# Recognizing a basic surface on ribosomal protein bS16

An arginine projects from a helix of the alphaproteobacterial small ribosomal subunit protein bS16, offering a binder both a charged tip and a hydrocarbon stem. Around it lies a site that mixes lysines and further arginines with nonpolar patches. The binder examined here is a helical miniprotein of 67 residues. Every structure and every effect on binding described below is a computed prediction, not a measurement.

Target: MSLKIRLTRGGAKKRPFYAIVVTDARSPRDGRFIEKIGTYNPMLAKDHPERVVLNTERAKHWLSVGAQPTDRVELFLGRAEVIPAPSQRQNPKKAAPKAKAQERIKAEEAAAAKRAEAEAAGSAE

Starting binder: SEEEEEDREDFEILFEVFHYLPPERARLFERLYERSYVSAYNLFYIFEEADTPSEGYDAVIAYLRAQ

Structure prediction before any mutation:
């Protein structure tokens, strides 16, 4: 059994609003959930107290039994000090360029290496 | 893959917010995002650091254009 803590779209389709829920990883993203432990309203200002509402005691419980938060939820859990605050650079796999773009980056890096090699050879004169 | 699904989820959240701000913002965002190297994971952090959703949009667009 694999448990996840993720965002699910709530309410009306017009205004973005999300529930923070614990689910079975096999469940559809917008399907049934085990428990709602908070909300996320991205339309509120950063300092608004209701922008992210999180039941930290319930979050700690689910983490203790092995629930895995998504990247978005991990950010919120870190801000609430339930887990250490993640940084953009602390998760290099998830911060990595998109796979399709990685092929272009490799090609550009190879070209840059060739250019640098040519410049170095010219300088050795 | 699971990483691509998570990236799509981050993209969809930002897209919905920008669509509400209004729809032409979401269209510009999508066009720039699809051409960029940048994962939605990184863009979400940028959006969340801004004081307001509109400022978050501006920061995301500026970041994408700088790439």
């Amino acid at each position: 059994m694999s448990l996840k803590i993720r965002l699910t779209r709530g309410g009306a389709k017009k205004r973005p609003f999300y529930a923070i829920v614990v689910t079975d990883a096999r469940s559809p993203r917008d399907g049934r959930f085990i428990e709602k432990i908070g909300t996320y309203n991205p339309m509120l200002a950063k300092d608004h107290p209701e922008r992210v509402v999180l039941n930290t005691e319930r979050a700690k419980h689910w983490l203790s039994v092995g629930a895995q938060p998504t990247d978005r939820v991990e950010l919120f859990l870190g801000r609430a000090e339930v887990i250490p605050a993640p940084s953009q650079r602390q998760n290099p796999k998830k911060a990595a360029p998109k796979a399709k773009a990685q092929e272009r980056i490799k090609a550009e890096e190879a070209a840059a290496a060739k250019r640098a090699e040519a410049e170095a050879a010219g300088s050795a004169e | 893959s699971e990483e691509e699904e998570e990236d799509r989820e981050d993209f969809e959240i930002l897209f919905e917010v920008f669509h509400y701000l209004p729809p032409e913002r979401a269209r510009l965002f999508e066009r720039l995002y699809e051409r960029s190297y940048v994962s939605a994971y990184n863009l979400f952090y940028i959006f969340e650091e801004a004081d307001t959703p509109s400022e978050g949009y501006d920061a995301v667009i500026a970041y994408l254009r700088a790439q």

That arginine is the target's R72. In the starting model it pairs with E9 and D10 on the binder's first helix and touches F44 on its third. Each round mutates the working design, meaning the best binder so far.

## Round 1: E16Y+Y41Q

E16Y+Y41Q is predicted to be tolerated, without gain, so the working design stays. In helix 1, Y16 trades a salt bridge to target R9 for broader packing and hydrogen bonds to the backbone of target K14 and R15. In helix 3, Q41 retains only target D71 among the tyrosine's partners. Gains and losses may cancel.

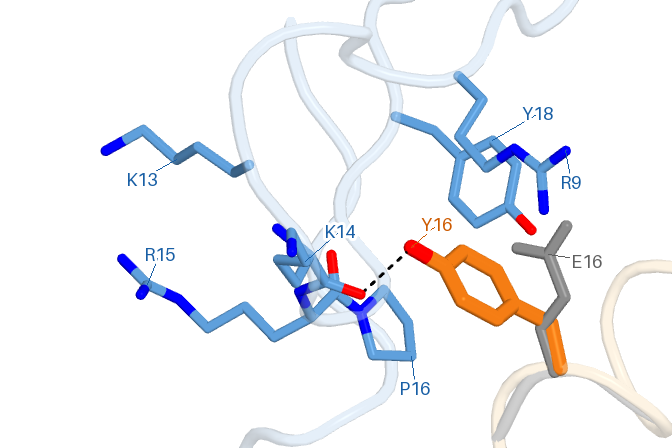
E16Y, with the old side chain gray, the new one orange, and target residues including R9, K14, R15 and Y18 blue. Each close-up shows one of several predicted models, with close polar atoms joined by dashes; the description keeps to bonds found in a majority of the models.

## Round 2: D10W+S39E+P53S

Computed binding falls sharply with D10W+S39E+P53S. Previously, D10 paired with target R72, loop residue S39 hydrogen-bonded to the backbone of target K94, and P53 in helix 4 rested on target M43. The variant cannot be placed reliably, leaving the cause unresolved.

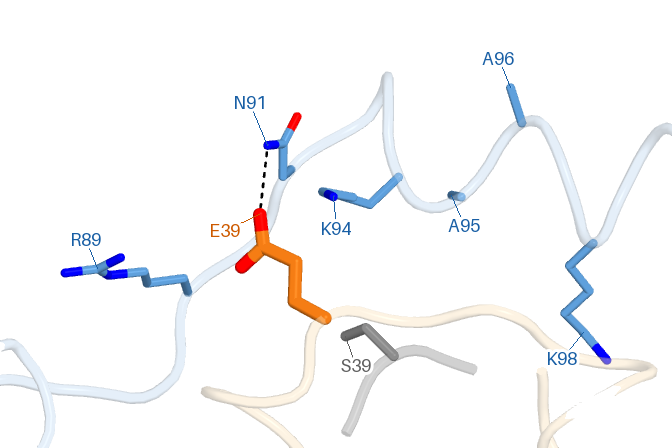
S39E near target N91, K94, A95 and A96.

## Round 3: D10K+V17L+S39D

D10K+V17L+S39D is expected to hurt. Reversing the charge at position 10 switches its salt bridge from target R72 to D71 and brings it near the like-charged target K94. L17 loses target M43, and D39 lacks serine's hydrogen bond. Any of these could contribute.

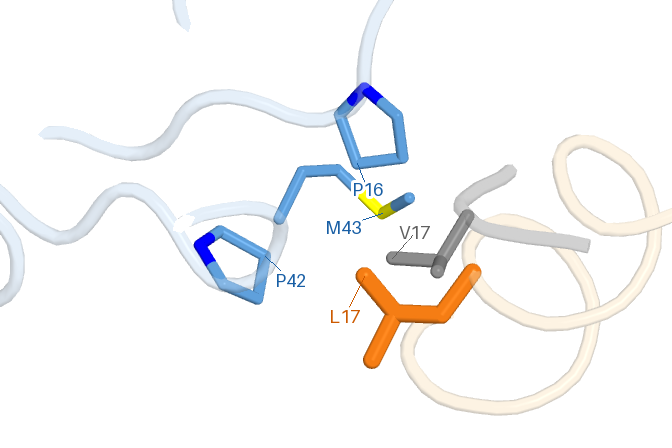
V17L beside target P16, P42 and M43.

## Round 4: E3Y+Y37H+E48M

E3Y+Y37H+E48M is predicted to be advantageous and becomes the working design. In helix 3, M48 gives up salt bridges to target R51 and R79 but lies against both and reaches target F76. A flexible, nonpolar chain plausibly suits these arginine stems and aromatic surfaces. However, H37 also takes over contact with target K93 from position 3, so credit cannot be assigned.

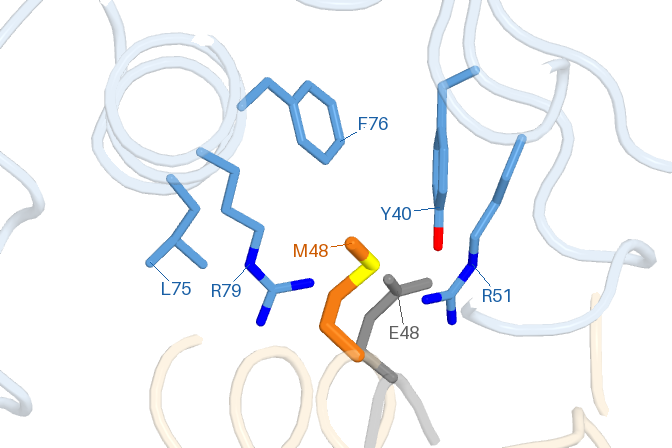
E48M among target Y40, R51, L75, F76 and R79.

## Round 5: V17F+M48W

The predicted effect of V17F+M48W is negative. F17 touches the same residues as valine, and W48 adds target V52 and L75. Elsewhere, binder L21 loses target M43 and binder Y41 loses target L75, suggesting that the larger rings unsettle nearby packing.

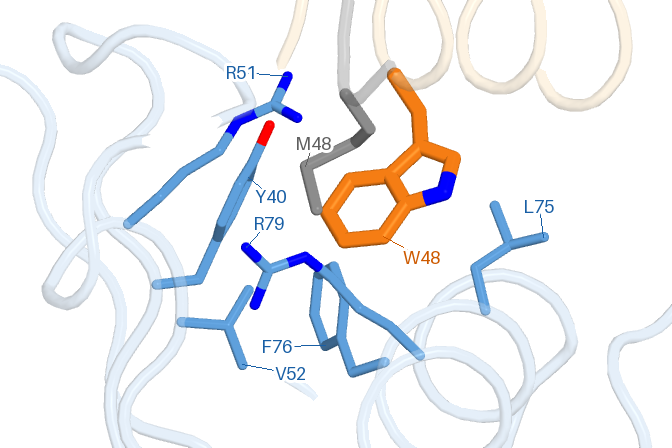
M48W among target Y40, R51, V52, L75, F76 and R79.

## Round 6: F44Y+Y45L

F44Y+Y45L, both in helix 3, is predicted to be severely damaging. Y44 gains a hydrogen bond to target Y40 but loses target F76, while L45 keeps the tyrosine's partners, target L75 and Q88. Burying a hydroxyl or removing a ring may be costly, though these modest contact changes hardly explain so large a drop.

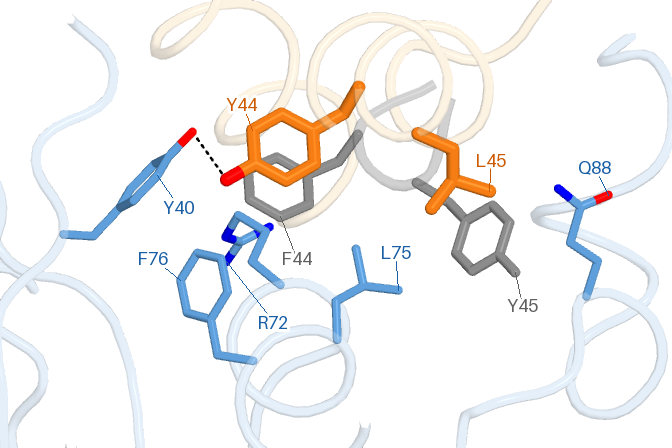
F44Y+Y45L with target Y40, R72, L75, F76 and Q88.

## Round 7: E16L+Y33F+F44K

With E16L+Y33F+F44K, computed binding goes far down, and no dependable complex emerges. L16 cannot form glutamate's polar bonds to target R9 and Y18, and position 33 in helix 2 loses its hydroxyl. K44 would put a positive charge where a ring lay against target R72, a plausible source of repulsion.

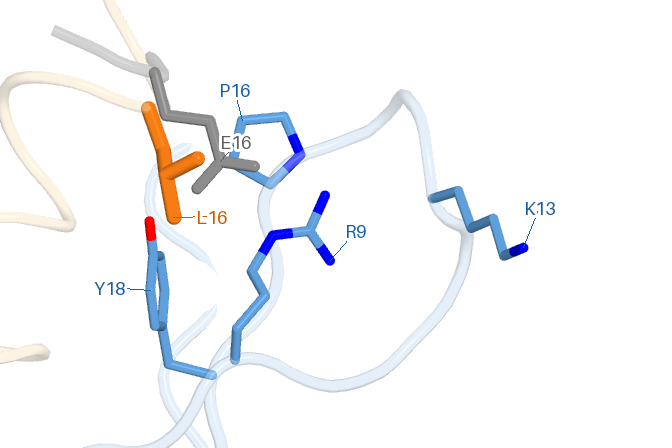
E16L near target R9, K13, P16 and Y18.

## Round 8: I13E+H37D+T52D

I13E+H37D+T52D is predicted to be damaging. In helix 1, E13 still touches target Y18 and adds a salt bridge to target R72. In the loops, D37 lets go of target K93 and D52 meets target A45. The new ion pair may not repay the cost of partly burying a carboxylate where isoleucine sat.

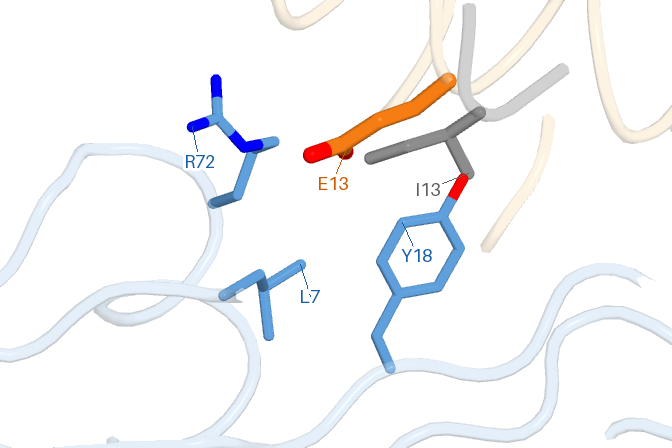
I13E beside target L7, Y18 and R72.

## Round 9: S39W+M48D

Computed binding holds about level with S39W+M48D, which is not carried forward. D48 exchanges methionine's packing for a salt bridge to target R51, while W39 spreads across target K94 and K98. Either the tryptophan compensates, or position 48 accepts a short acid reasonably well.

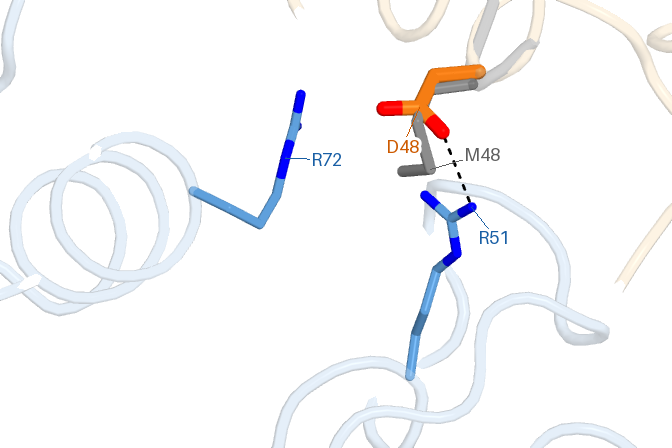
M48D with target R51 and R72.

## Round 10: D10Y+D51I

D10Y+D51I has a negative predicted effect. Y10 lies against target D71 and R72 but cannot form aspartate's salt bridge. I51 preserves the main-chain hydrogen bond to target K46, although nearby binder M48 loses packing with target Y40 and R51. Removing two acids may also weaken attraction to this basic site.

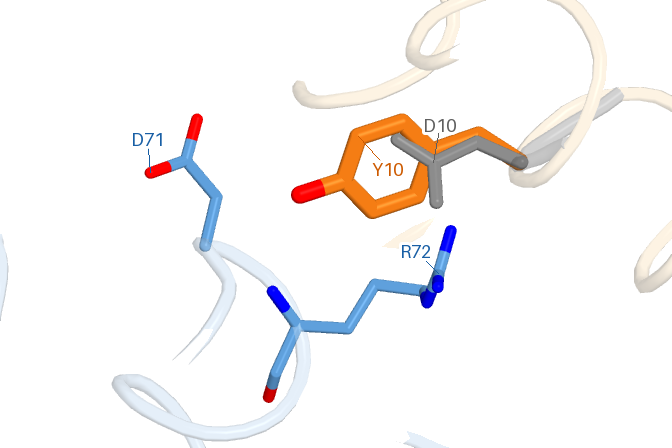
D10Y beside target D71 and R72.

## Round 11: E6K+D10E+A50E

E6K+D10E+A50E is expected to hurt badly, and the binder's placement becomes uncertain. E6 in helix 1 had paired with target K4, which a lysine would probably repel. E10 lengthens the partner of target R72, and E50 adds charge at a marginal loop position, so neither can be cleared.

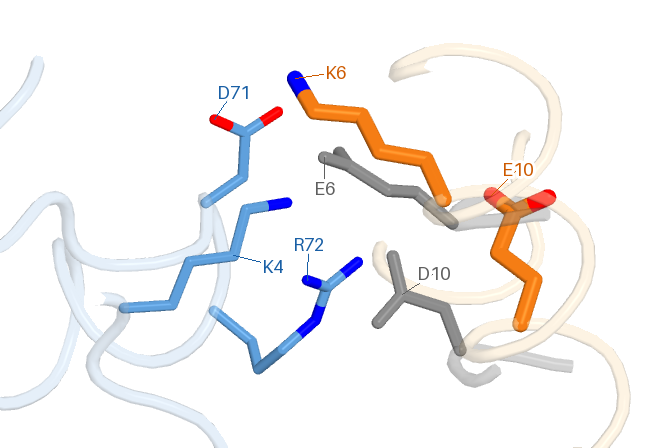
E6K+D10E near target K4, D71 and R72.

## Round 12: L28E+H37D

Computed binding goes up with L28E+H37D, making this the working design. Direct contacts do not explain the gain: E28 in helix 2 has no lasting partner, and D37 only grazes target K94. The binder repositions, bringing its E4 and D7 to target A95 and its E6 to the backbone of target D71.

Added negative charge may suit the basic surface. Yet H37D also appeared among the acids of round 8, so placement seems to matter.

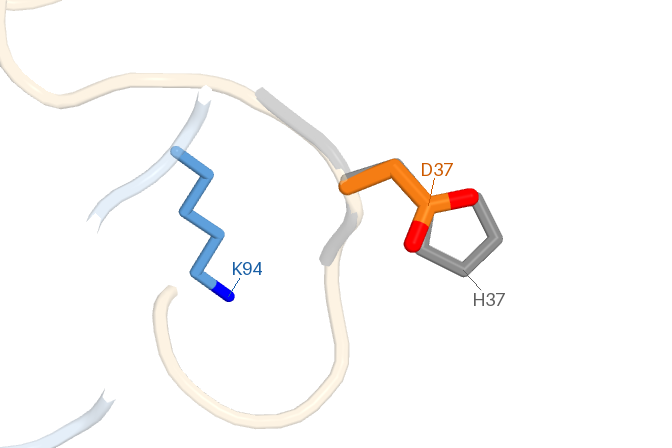
H37D near target K94.

## Round 13: Y3E+D37A+M48E

The predicted effect of Y3E+D37A+M48E is strongly negative. The restored glutamates recover their salt bridges to target K93, R51 and R79, and A37 bonds through its backbone to target K98. But the binder shifts, and its E4 and E6 lose contacts gained in round 12. Those ion pairs apparently cannot offset what is lost.

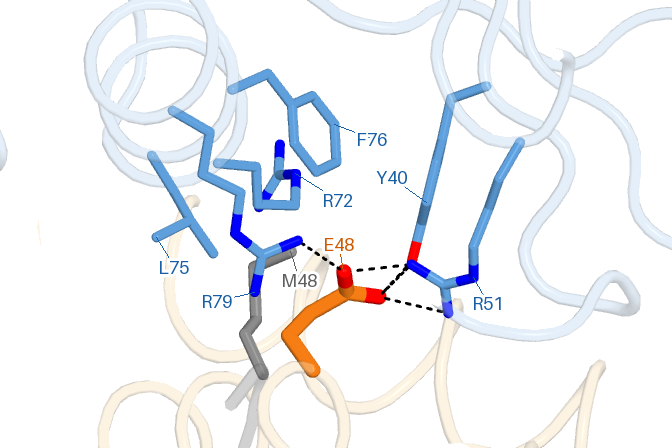
M48E among target Y40, R51, L75, F76 and R79.

## Round 14: D7E+E16A

D7E+E16A is predicted to be tolerated but is not adopted. E7 loses aspartate's hold on target A95. A16 keeps touching target P16 while giving up bonds to target R9 and Y18. Together with round 1, this suggests that the salt bridge at position 16 is dispensable.

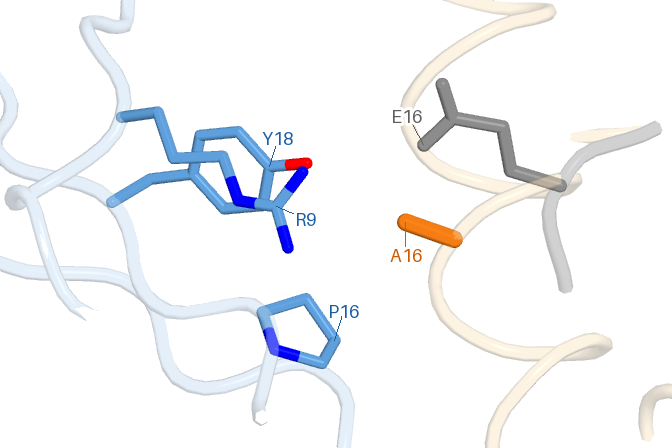
E16A beside target R9, P16 and Y18.

## Round 15: E16K+F44Y

E16K+F44Y sends computed binding steeply down, with no trustworthy bound arrangement. K16 would face the like-charged target R9, and Y44 would add a hydroxyl near target Y40 and R72. Both variants containing F44Y have fared very poorly, though neither isolates it.

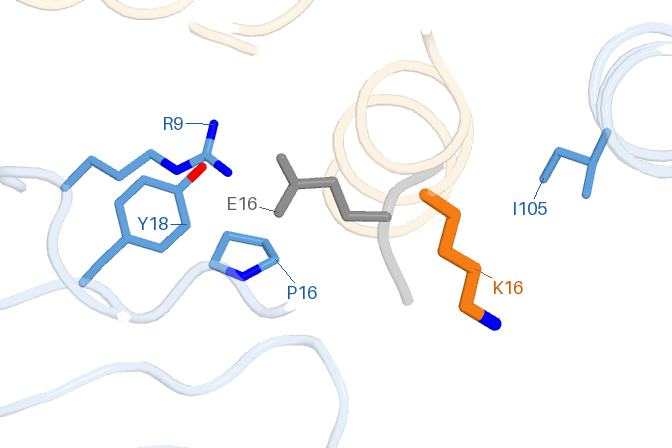
E16K with target R9, P16, Y18 and I105.

## Round 16: H19F+Y33Q

H19F+Y33Q is expected to hurt. Position 19 in helix 1 makes no persistent target contact before or after. Q33 keeps the backbone hydrogen bond to target K94 but loses the ring's packing, and binder S39 comes away from target P92 and K94. The tyrosine may help seat this target loop.

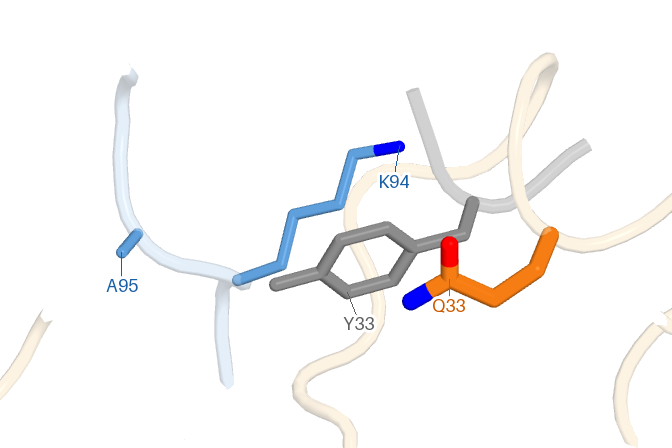
Y33Q beside target K94 and A95.

## Round 17: E30K+F44W+E49N

The predicted effect of E30K+F44W+E49N is roughly neutral, and the working design stands. W44 hydrogen-bonds to target Y40 and extends to target L75 and F76, so a larger aromatic appears to fit. Any benefit may be offset as K30 leaves target I105 and N49 forfeits salt bridges to target K46 and R79.

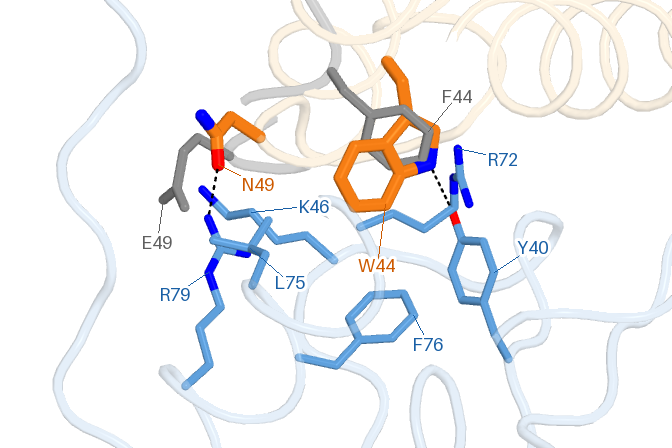
F44W+E49N among target Y40, K46, R72, L75, F76 and R79.

## Round 18: E6R+E49M+P53I

E6R+E49M+P53I is predicted to be highly damaging and yields no reliable model of the complex. It removes acids paired with target K4, K46 and R79, along with the proline against target M43. As in round 11, a positive charge at position 6 is a reasonable suspect.

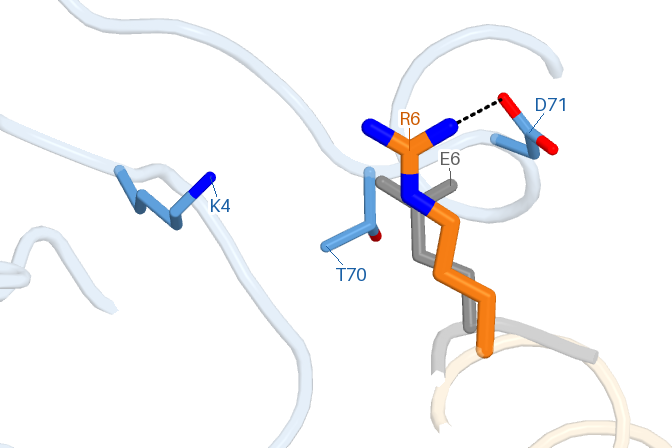
E6R near target K4, T70 and D71.

## The resulting design

The best design overall comes from round 12. It carries E3Y+L28E+Y37D+E48M relative to the start, and its predicted binding is far better.

Final binder: SEYEEEDREDFEILFEVFHYLPPERAREFERLYERSDVSAYNLFYIFMEADTPSEGYDAVIAYLRAQ

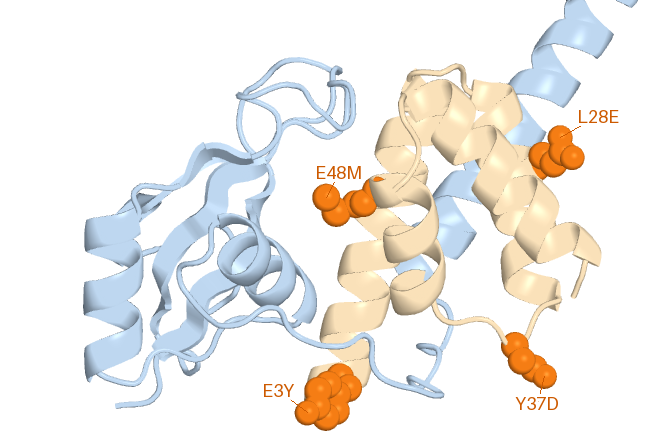
The final complex, with the target pale blue, the binder pale orange and side chains that differ from the start as orange spheres.

## What this target wants

The predictions favor well-placed acids around nonpolar packing, although mutations always came in groups and individual preferences remain inferences. On binder helix 1, they favor E6 facing target K4, D10 facing target R72, and compact hydrophobic residues at 13 and 17 against target Y18, P16, P42 and M43. Position 16 is more permissive, accepting alanine or tyrosine.

On helix 3, they favor phenylalanine or tryptophan at 44 against target Y40 and R72, tyrosine at 45, and methionine at 48 near target F76, with aspartate tolerated there alongside W39. Binder Y33 against target K94 and binder P53 against target M43 appear worth keeping, as does the peripheral acidic pair at 28 and 37.

The predictions disfavor variants with positive charge at 6, 10, 16 or 44, tyrosine at 44, an acid at 13, or bulky rings at both 17 and 48. On this surface, an added salt bridge or a wider contact does not by itself ensure better computed binding.